# Editing a nanobody against a Veillonella BppU-domain protein

How does a nanobody hold a surface that mixes charge with hydrophobic patches? The site on this target, a BppU N-terminal domain-containing protein from Veillonella, combines an acidic loop with strands bearing valine, leucine, isoleucine and basic side chains. Covering nonpolar groups releases water favorably, but covering charges is costly unless they find new partners.

Target sequence: MAKKGKSHAAEYDFTLDQGSDYRFQLEIYNSDDTPKDITKNTYVCKIRRDAEDEEVLTEAVATIISNNIVEFHFRDEDTGNIDTDGLNYQELTEATYDILQITPDGEVTRLVNGFCSVSPGISYH

Starting nanobody (VHH): QVQLQESGGGLVQAGGSLRLSCAASGSKVSNHSMTWYRQAPGKQREWVATMSTLGNLNYASSVEGRFTLSRDNAKNTVYLQMNSLKPEDTAVYYCNLLLGITNYWGQGTQVTVSS

Co-folded model of the target and the binder:
Amino acid sequence: MAKKGKSHAAEYDFTLDQGSDYRFQLEIYNSDDTPKDITKNTYVCKIRRDAEDEEVLTEAVATIISNNIVEFHFRDEDTGNIDTDGLNYQELTEATYDILQITPDGEVTRLVNGFCSVSPGISYH
Amino acid sequence: QVQLQESGGGLVQAGGSLRLSCAASGSKVSNHSMTWYRQAPGKQREWVATMSTLGNLNYASSVEGRFTLSRDNAKNTVYLQMNSLKPEDTAVYYCNLLLGITNYWGQGTQVTVSS
């Protein structure tokens, strides 16, 4: 669950299984705890190996599903394309991500940041 | 250094079409969210359309069905195809590349739609 308001980015870490879908939602509120109307904003969630890398490992599809809720969906085809360091289930590739909110006039706010661990999708027979 | 160069604006009659181009250098358009904004005289800048890194397209309701974003990665260029233009579409159109939390802006290209 992402932090409300806009004073500091919330920290949230998660794991993606390579080749699987992963969905989560943010509920966004004003500082007075009323639901914030986000319907004119754009949301971006990118995963990078390091925060300083220009190359994006993958990106979620962001969909505004109500006045104050945005859903992020890492599609299975996109998670399947992530280059991982390990070849088995127990080896994780650690990456970073953030979630940015962009107003219609282009003002950018980082709402969430954290680590994303990518687990290889290779199965043993 | 990231640089964006817009082109393709001009004067067109209502109902006409234009294609705007945004050529980028210093970074690949495929690695970033690419957005078009517009600003009419005396009004705040408004969002028009965004293409995500993965190619997902989102449009403002005022242009959906009439405008189409596309990308040519080999030319490192994003396009905005504008059909069925209305006088209300008259504005300076700006290309935007988001790198991390930093916006890079083009100089803008004027689109004028006459009745």

Numbering runs sequentially along each chain and follows no antibody scheme. Every structure and binding outcome here is computed, not measured. Each design is made from, and compared with, the best so far, called the reference.

## 1. S52R

Note on S52R: predicted binding goes down. Binder Ser52, in CDR2, only grazes target Glu59. Arginine could in principle pair with that acid, but the variant has no reliable pose, perhaps because the long side chain lacks room. Ser52 stays.

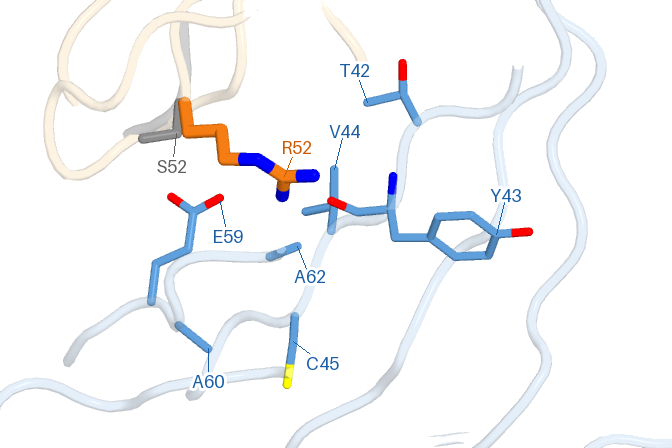
S52R laid onto the reference pose near target Val44 and Glu59, with the old side chain gray, the new one orange and target residues blue. These views use one predicted model apiece and draw its polar contacts as dashes; a bond that most other predictions lack is treated as absent in the text.

## 2. L54S

In this binder, L54S reduces predicted binding. Binder Leu54, in CDR2, rests against target Glu59 and Asp78, and with serine the complex becomes uncertain. Even acidic residues have nonpolar carbons, which leucine probably covers better than a short hydroxyl side chain can. Leu54 is retained.

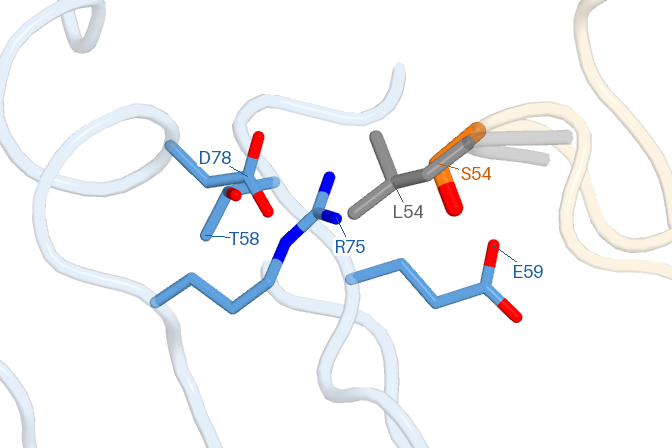
L54S with target Thr58, Glu59, Arg75 and Asp78.

## 3. T53Y

Compared with the reference, the binder carrying T53Y shows a loss of predicted affinity. Binder Thr53, in CDR2, packs against target Val56 and hydrogen-bonds to Glu59 through both backbone and side chain. The tyrosine variant cannot be placed confidently; its ring likely cannot reproduce this compact fit. Thr53 stays.

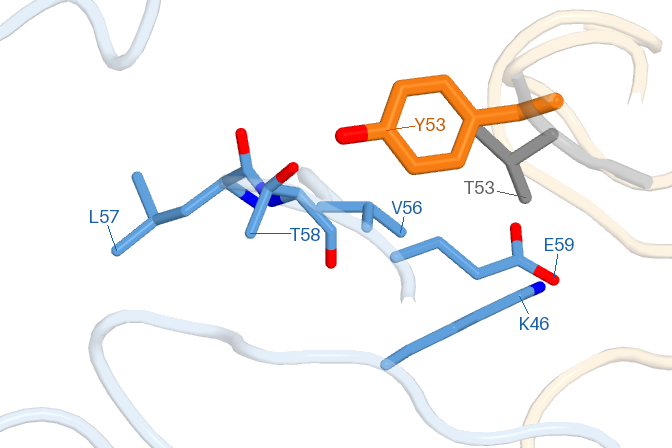
T53Y with target Lys46, Val56 and Glu59.

## 4. L98Q and N103D

Once L98Q and N103D are introduced, the modelled interaction weakens. In binder CDR3, Leu98 lightly contacts target Val44, Lys46, Leu100, Ile102 and Val108, while Asn103 hydrogen-bonds to the backbone of target Gly106. No dependable pose remains. Polarity in a largely hydrophobic patch could be responsible, as could the new charge. Neither edit is kept.

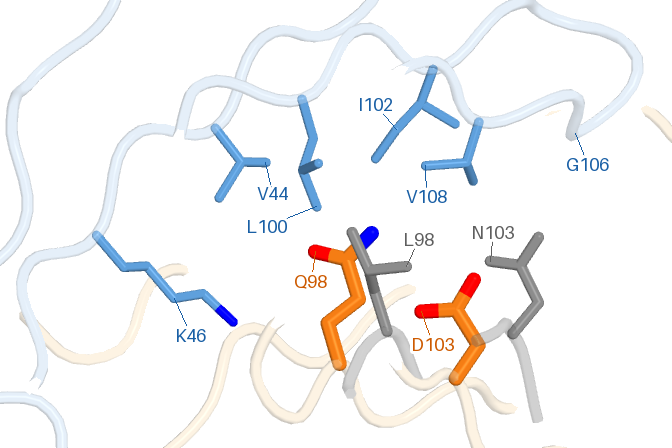
L98Q and N103D with target Val44, Leu100, Ile102, Gly106 and Val108.

## 5. S27N

Note on S27N: predicted binding stays about level. Binder Ser27, in CDR1, hydrogen-bonds to target Glu54. Asparagine can also donate a hydrogen bond, but the variant's pose is uncertain, so the apparent tolerance deserves caution. The reference is unchanged.

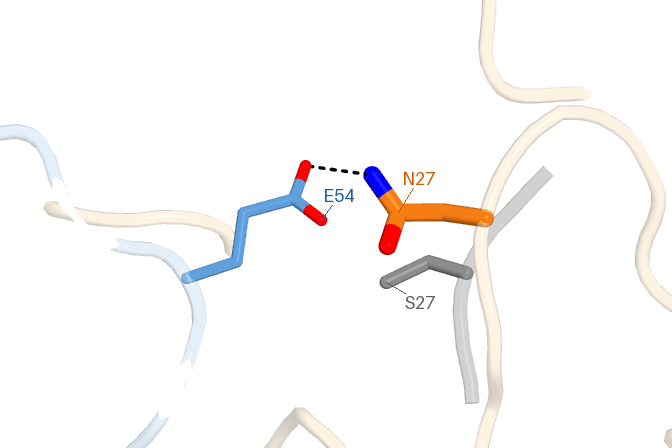
S27N with target Glu54.

## 6. H32Y and G100Y

In this binder, H32Y with G100Y lowers predicted binding. Binder His32, in CDR1, lies against target Glu54, and binder Gly100, in CDR3, skims target Arg48 and Leu100. With both tyrosines there is no trustworthy pose. Crowding is plausible, but this design cannot attribute it to either ring. Both edits are dropped.

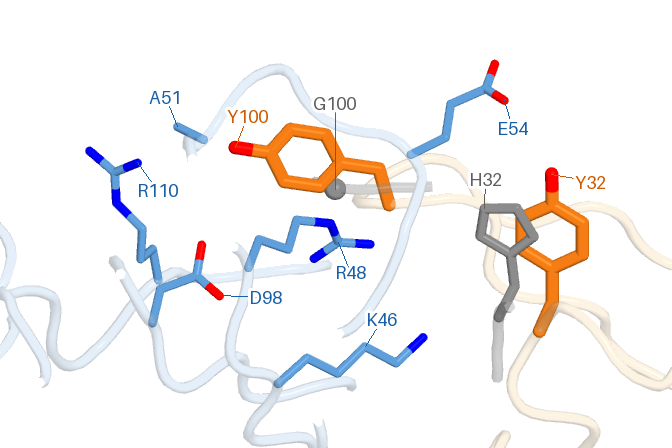
H32Y and G100Y with target Lys46, Arg48, Glu54 and Arg110.

## 7. S52T

Relative to the reference, the binder carrying S52T loses predicted affinity. Threonine keeps the hydroxyl of binder Ser52, beside target Glu59, and adds just a methyl group, yet the pose becomes unreliable. Together with the arginine result, this suggests little room for anything larger than serine, which stays.

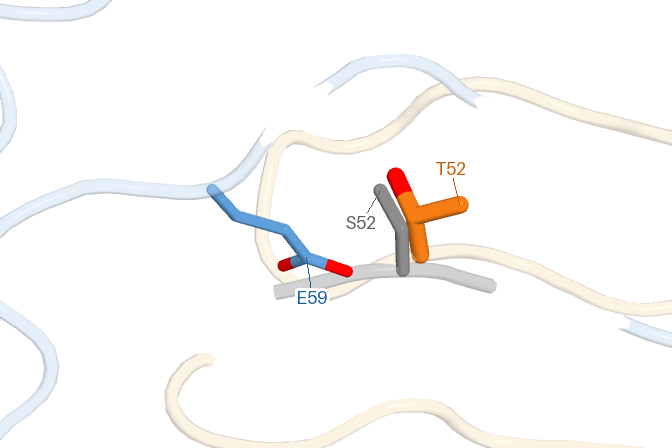
S52T with target Glu59.

## 8. H32Y

Once H32Y is introduced alone, the predicted interaction weakens. Binder His32 packs against target Glu54, whereas the tyrosine variant has no settled pose; the larger ring may fit poorly here. This edit could account for the loss in design 6, leaving the effect of G100Y unknown. It is discarded.

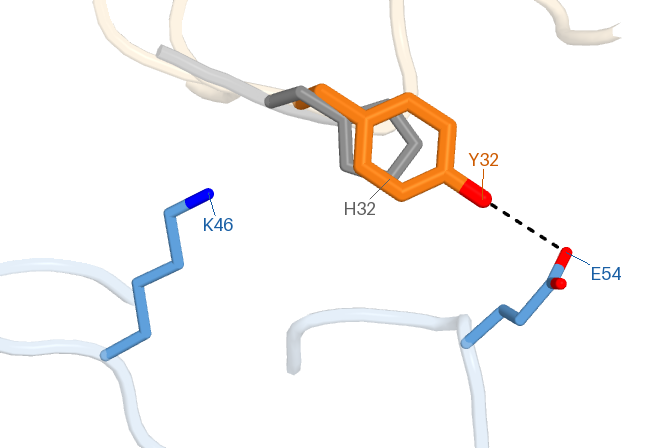
H32Y with target Lys46 and Glu54.

## 9. N58K

Note on N58K: predicted binding goes up. Binder Asn58, in CDR2, makes no consistent target contact, while lysine hydrogen-bonds to the backbone of target Ala62. Its long, flexible chain appears to bring a donor within reach of a carbonyl. This design becomes the reference.

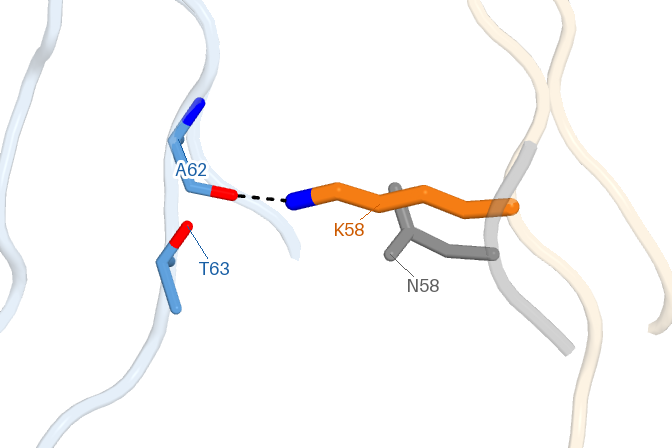
N58K with target Ala62 and Thr63.

## 10. S33V

In this binder, S33V leaves predicted binding about the same. Binder Ser33, in CDR1, hydrogen-bonds to target Lys46; valine instead packs against target Val44, and binder Leu98 gains packing on target Ile102. The added hydrophobic contact seems to offset the lost bond. The reference keeps serine.

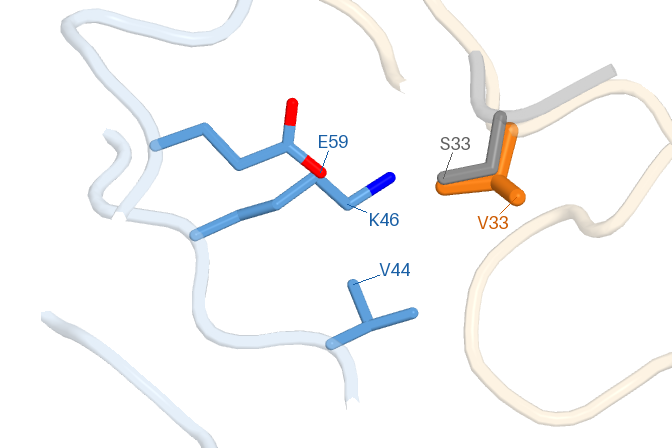
S33V with target Val44, Lys46 and Glu59.

## 11. H32N and G100L

Compared with the reference, the binder carrying H32N and G100L shows a large gain in predicted affinity. Binder position 32 only brushes target Lys46, both as histidine and as asparagine. Binder Gly100 hardly reaches target Leu100, but its leucine replacement packs against target Arg48. Meanwhile, binder Ile101 loses its packing on target Val108.

Covering arginine's hydrocarbon stem is a plausible benefit, although neither edit is isolated and so neither can take the credit. Both enter the reference.

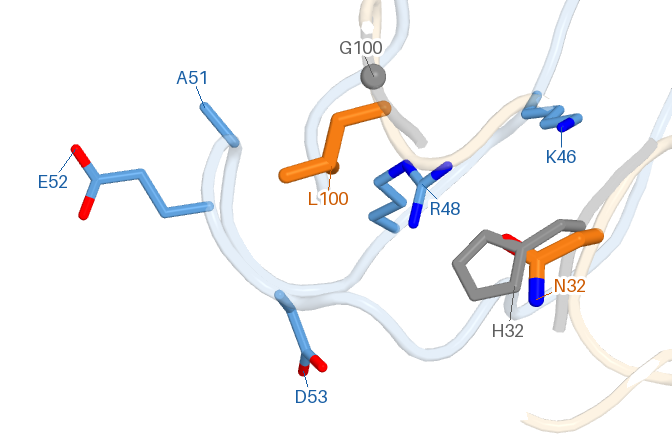
H32N and G100L with target Lys46, Arg48, Glu52 and Asp53.

## 12. K58Y

Once K58Y is introduced, the modelled interaction weakens sharply. Binder position 58 trades its hydrogen bond to the target Ala62 backbone for packing on target Val61. Binder Leu100 gains contact with target Glu52, but binder framework Arg45 loses its bond to the target Asp105 backbone. The extra packing apparently cannot replace these polar anchors. Lys58 stays.

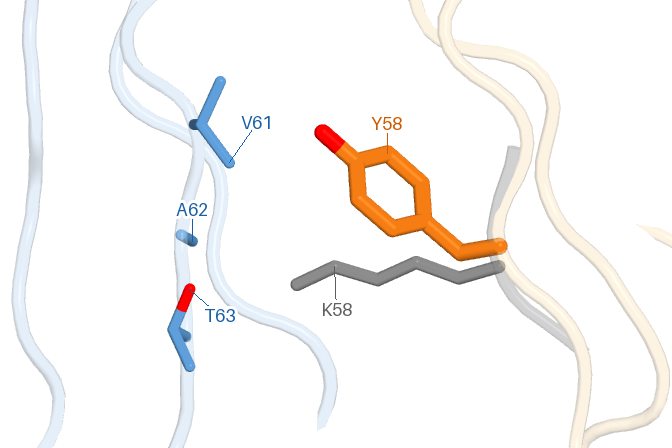
K58Y with target Val61, Ala62 and Thr63.

## 13. N32G

Note on N32G: predicted binding drops steeply. Binder Asn32 has only marginal contact with target Lys46, yet the glycine variant lacks a credible pose. Contacts do not explain this. Glycine may loosen CDR1 and, given the tyrosine result, the position may need a medium-sized side chain. Asn32 is retained.

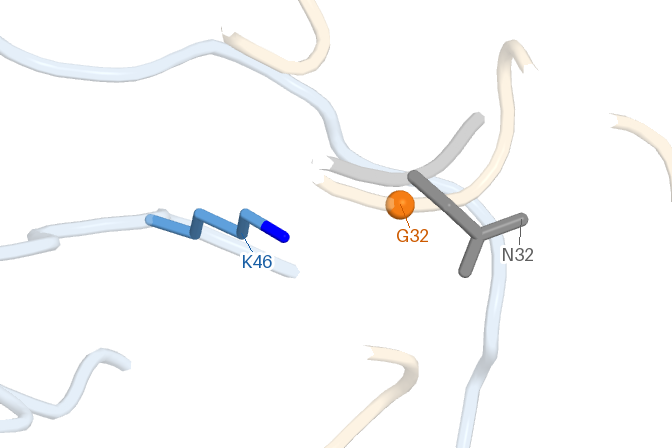
N32G with target Lys46.

## 14. L98M

In this binder, L98M greatly reduces predicted binding. Binder Leu98 sits lightly against target Lys46, Leu100, Ile102 and Val108, and methionine leaves the pose unresolved. These light contacts hardly explain so large a loss. Both residues are hydrophobic, so leucine's branched shape may matter, possibly in supporting CDR3. Leu98 stays.

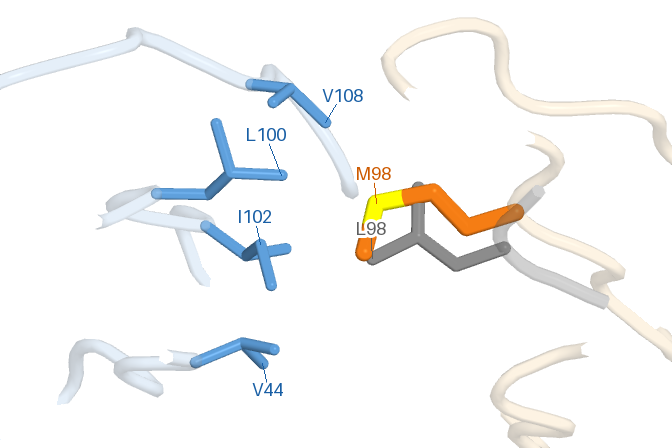
L98M with target Val44, Leu100, Ile102 and Val108.

## 15. L100F

Against the reference, the binder carrying L100F gains predicted affinity. Binder Leu100 packs against target Arg48; phenylalanine keeps that contact and extends to target Glu52, Asp53 and Glu54. The flat ring probably covers more of this loop, and its slightly negative face may suit arginine while its slightly positive edge suits the acids. Phe100 joins the reference.

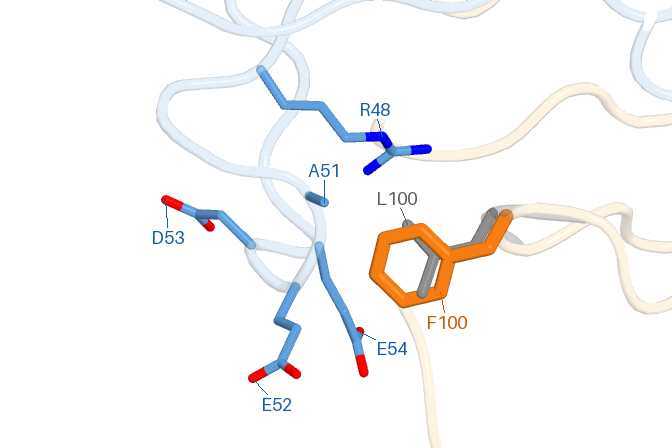
L100F with target Arg48, Glu52, Asp53 and Glu54.

## 16. L54H and I101Y

Once L54H and I101Y are introduced, the predicted interaction becomes much weaker. Binder Leu54 rests on target Glu59 and Asp78, and binder Ile101, in CDR3, on target Leu100. With polar rings replacing both aliphatic side chains, no convincing pose emerges. Either replacement could disturb the packing, and neither is kept.

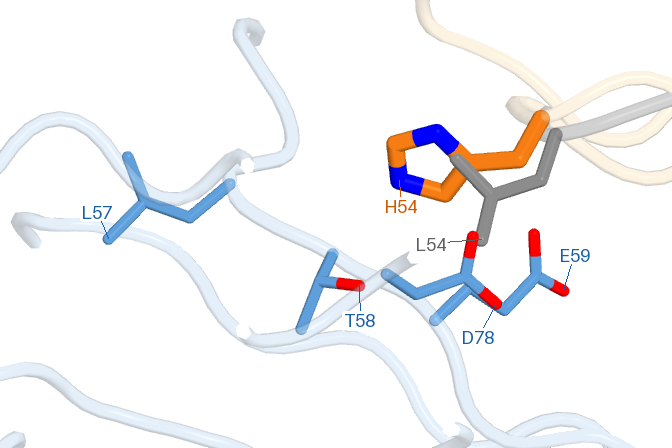
L54H with target Leu57, Thr58, Glu59 and Asp78.

## 17. N56Q

Note on N56Q: predicted binding is essentially unchanged. Binder Asn56, in CDR2, hydrogen-bonds to target Arg75, while the longer glutamine packs against target Val61 instead. The two contacts appear to be of similar value. The reference keeps asparagine.

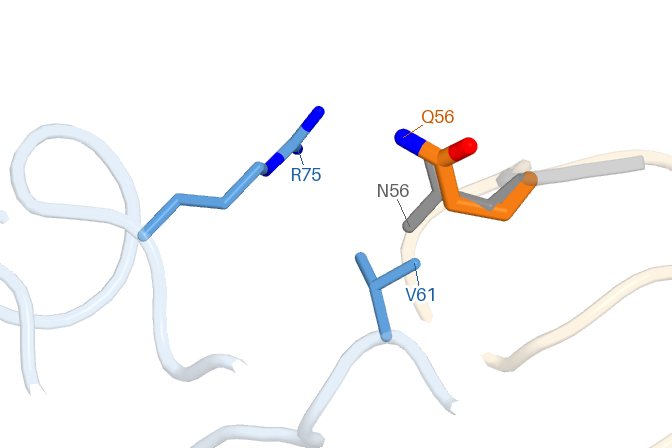
N56Q with target Val61 and Arg75.

## 18. N103D

In this binder, N103D strongly reduces predicted binding. Binder Asn103 hydrogen-bonds to the target Gly106 backbone, and the aspartate variant has no reliable pose. Aspartate has nearly the same shape but lacks the amide donor and adds a negative charge near target Asp105, either of which could explain the loss. This edit may also have contributed in design 4. Asn103 stays.

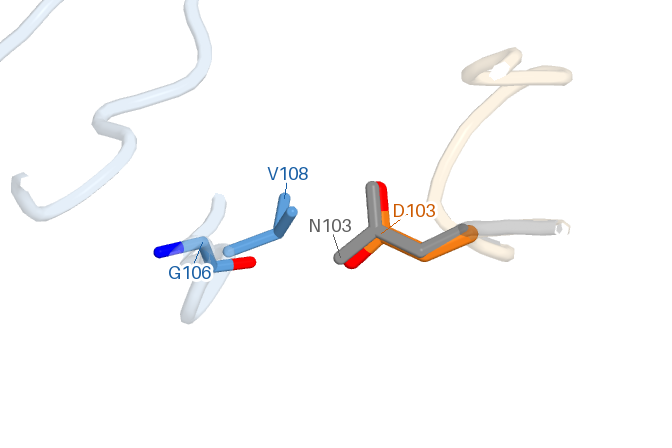
N103D laid onto the reference pose, with target Gly106 and Val108.

## The resulting binder

The best overall is design 15, which differs from the start by H32N, N58K and G100F. Its predicted binding is far better than the start's, and its interface is modelled with confidence.

Final sequence: QVQLQESGGGLVQAGGSLRLSCAASGSKVSNNSMTWYRQAPGKQREWVATMSTLGNLKYASSVEGRFTLSRDNAKNTVYLQMNSLKPEDTAVYYCNLLLFITNYWGQGTQVTVSS

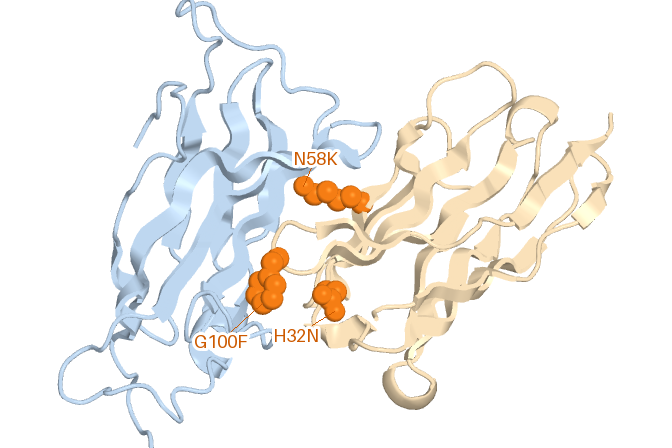
The whole final complex, with the target pale blue, the binder pale orange and side chains that differ from the start as orange spheres.

## What this target wants

In CDR3, the predictions favor nonpolar cover. Binder Phe100 spans target Arg48 and the acidic Glu52 to Glu54 stretch, while binder Leu98, Leu99 and Ile101 pack against target Ile102, Glu54 and Leu100, respectively. Binder Asn103 supplies a neutral amide for the target Gly106 backbone.

In CDR2, they favor a small Ser52, a compact hydrogen-bonding Thr53 at target Glu59, a hydrophobic Leu54 against target Glu59 and Asp78, and a long donor, Lys58, reaching the target Ala62 backbone. Binder framework residues Tyr37, Arg45 and Trp47, none of them edited, hold the target loop from Pro104 to Gly106.

In CDR1, asparagine at binder position 32 is part of the best predicted combination. Binder positions 33 and 56 appear more forgiving, each accepting either a hydrogen bond or a packing contact.

The predictions disfavor enlarging binder position 52, tyrosine at 32, 53 or 58, glycine at 32, serine at 54, methionine at 98 and aspartate at 103. Even conservative edits can be costly in these models, so each side chain is best matched to its spot in both shape and hydrogen bonding.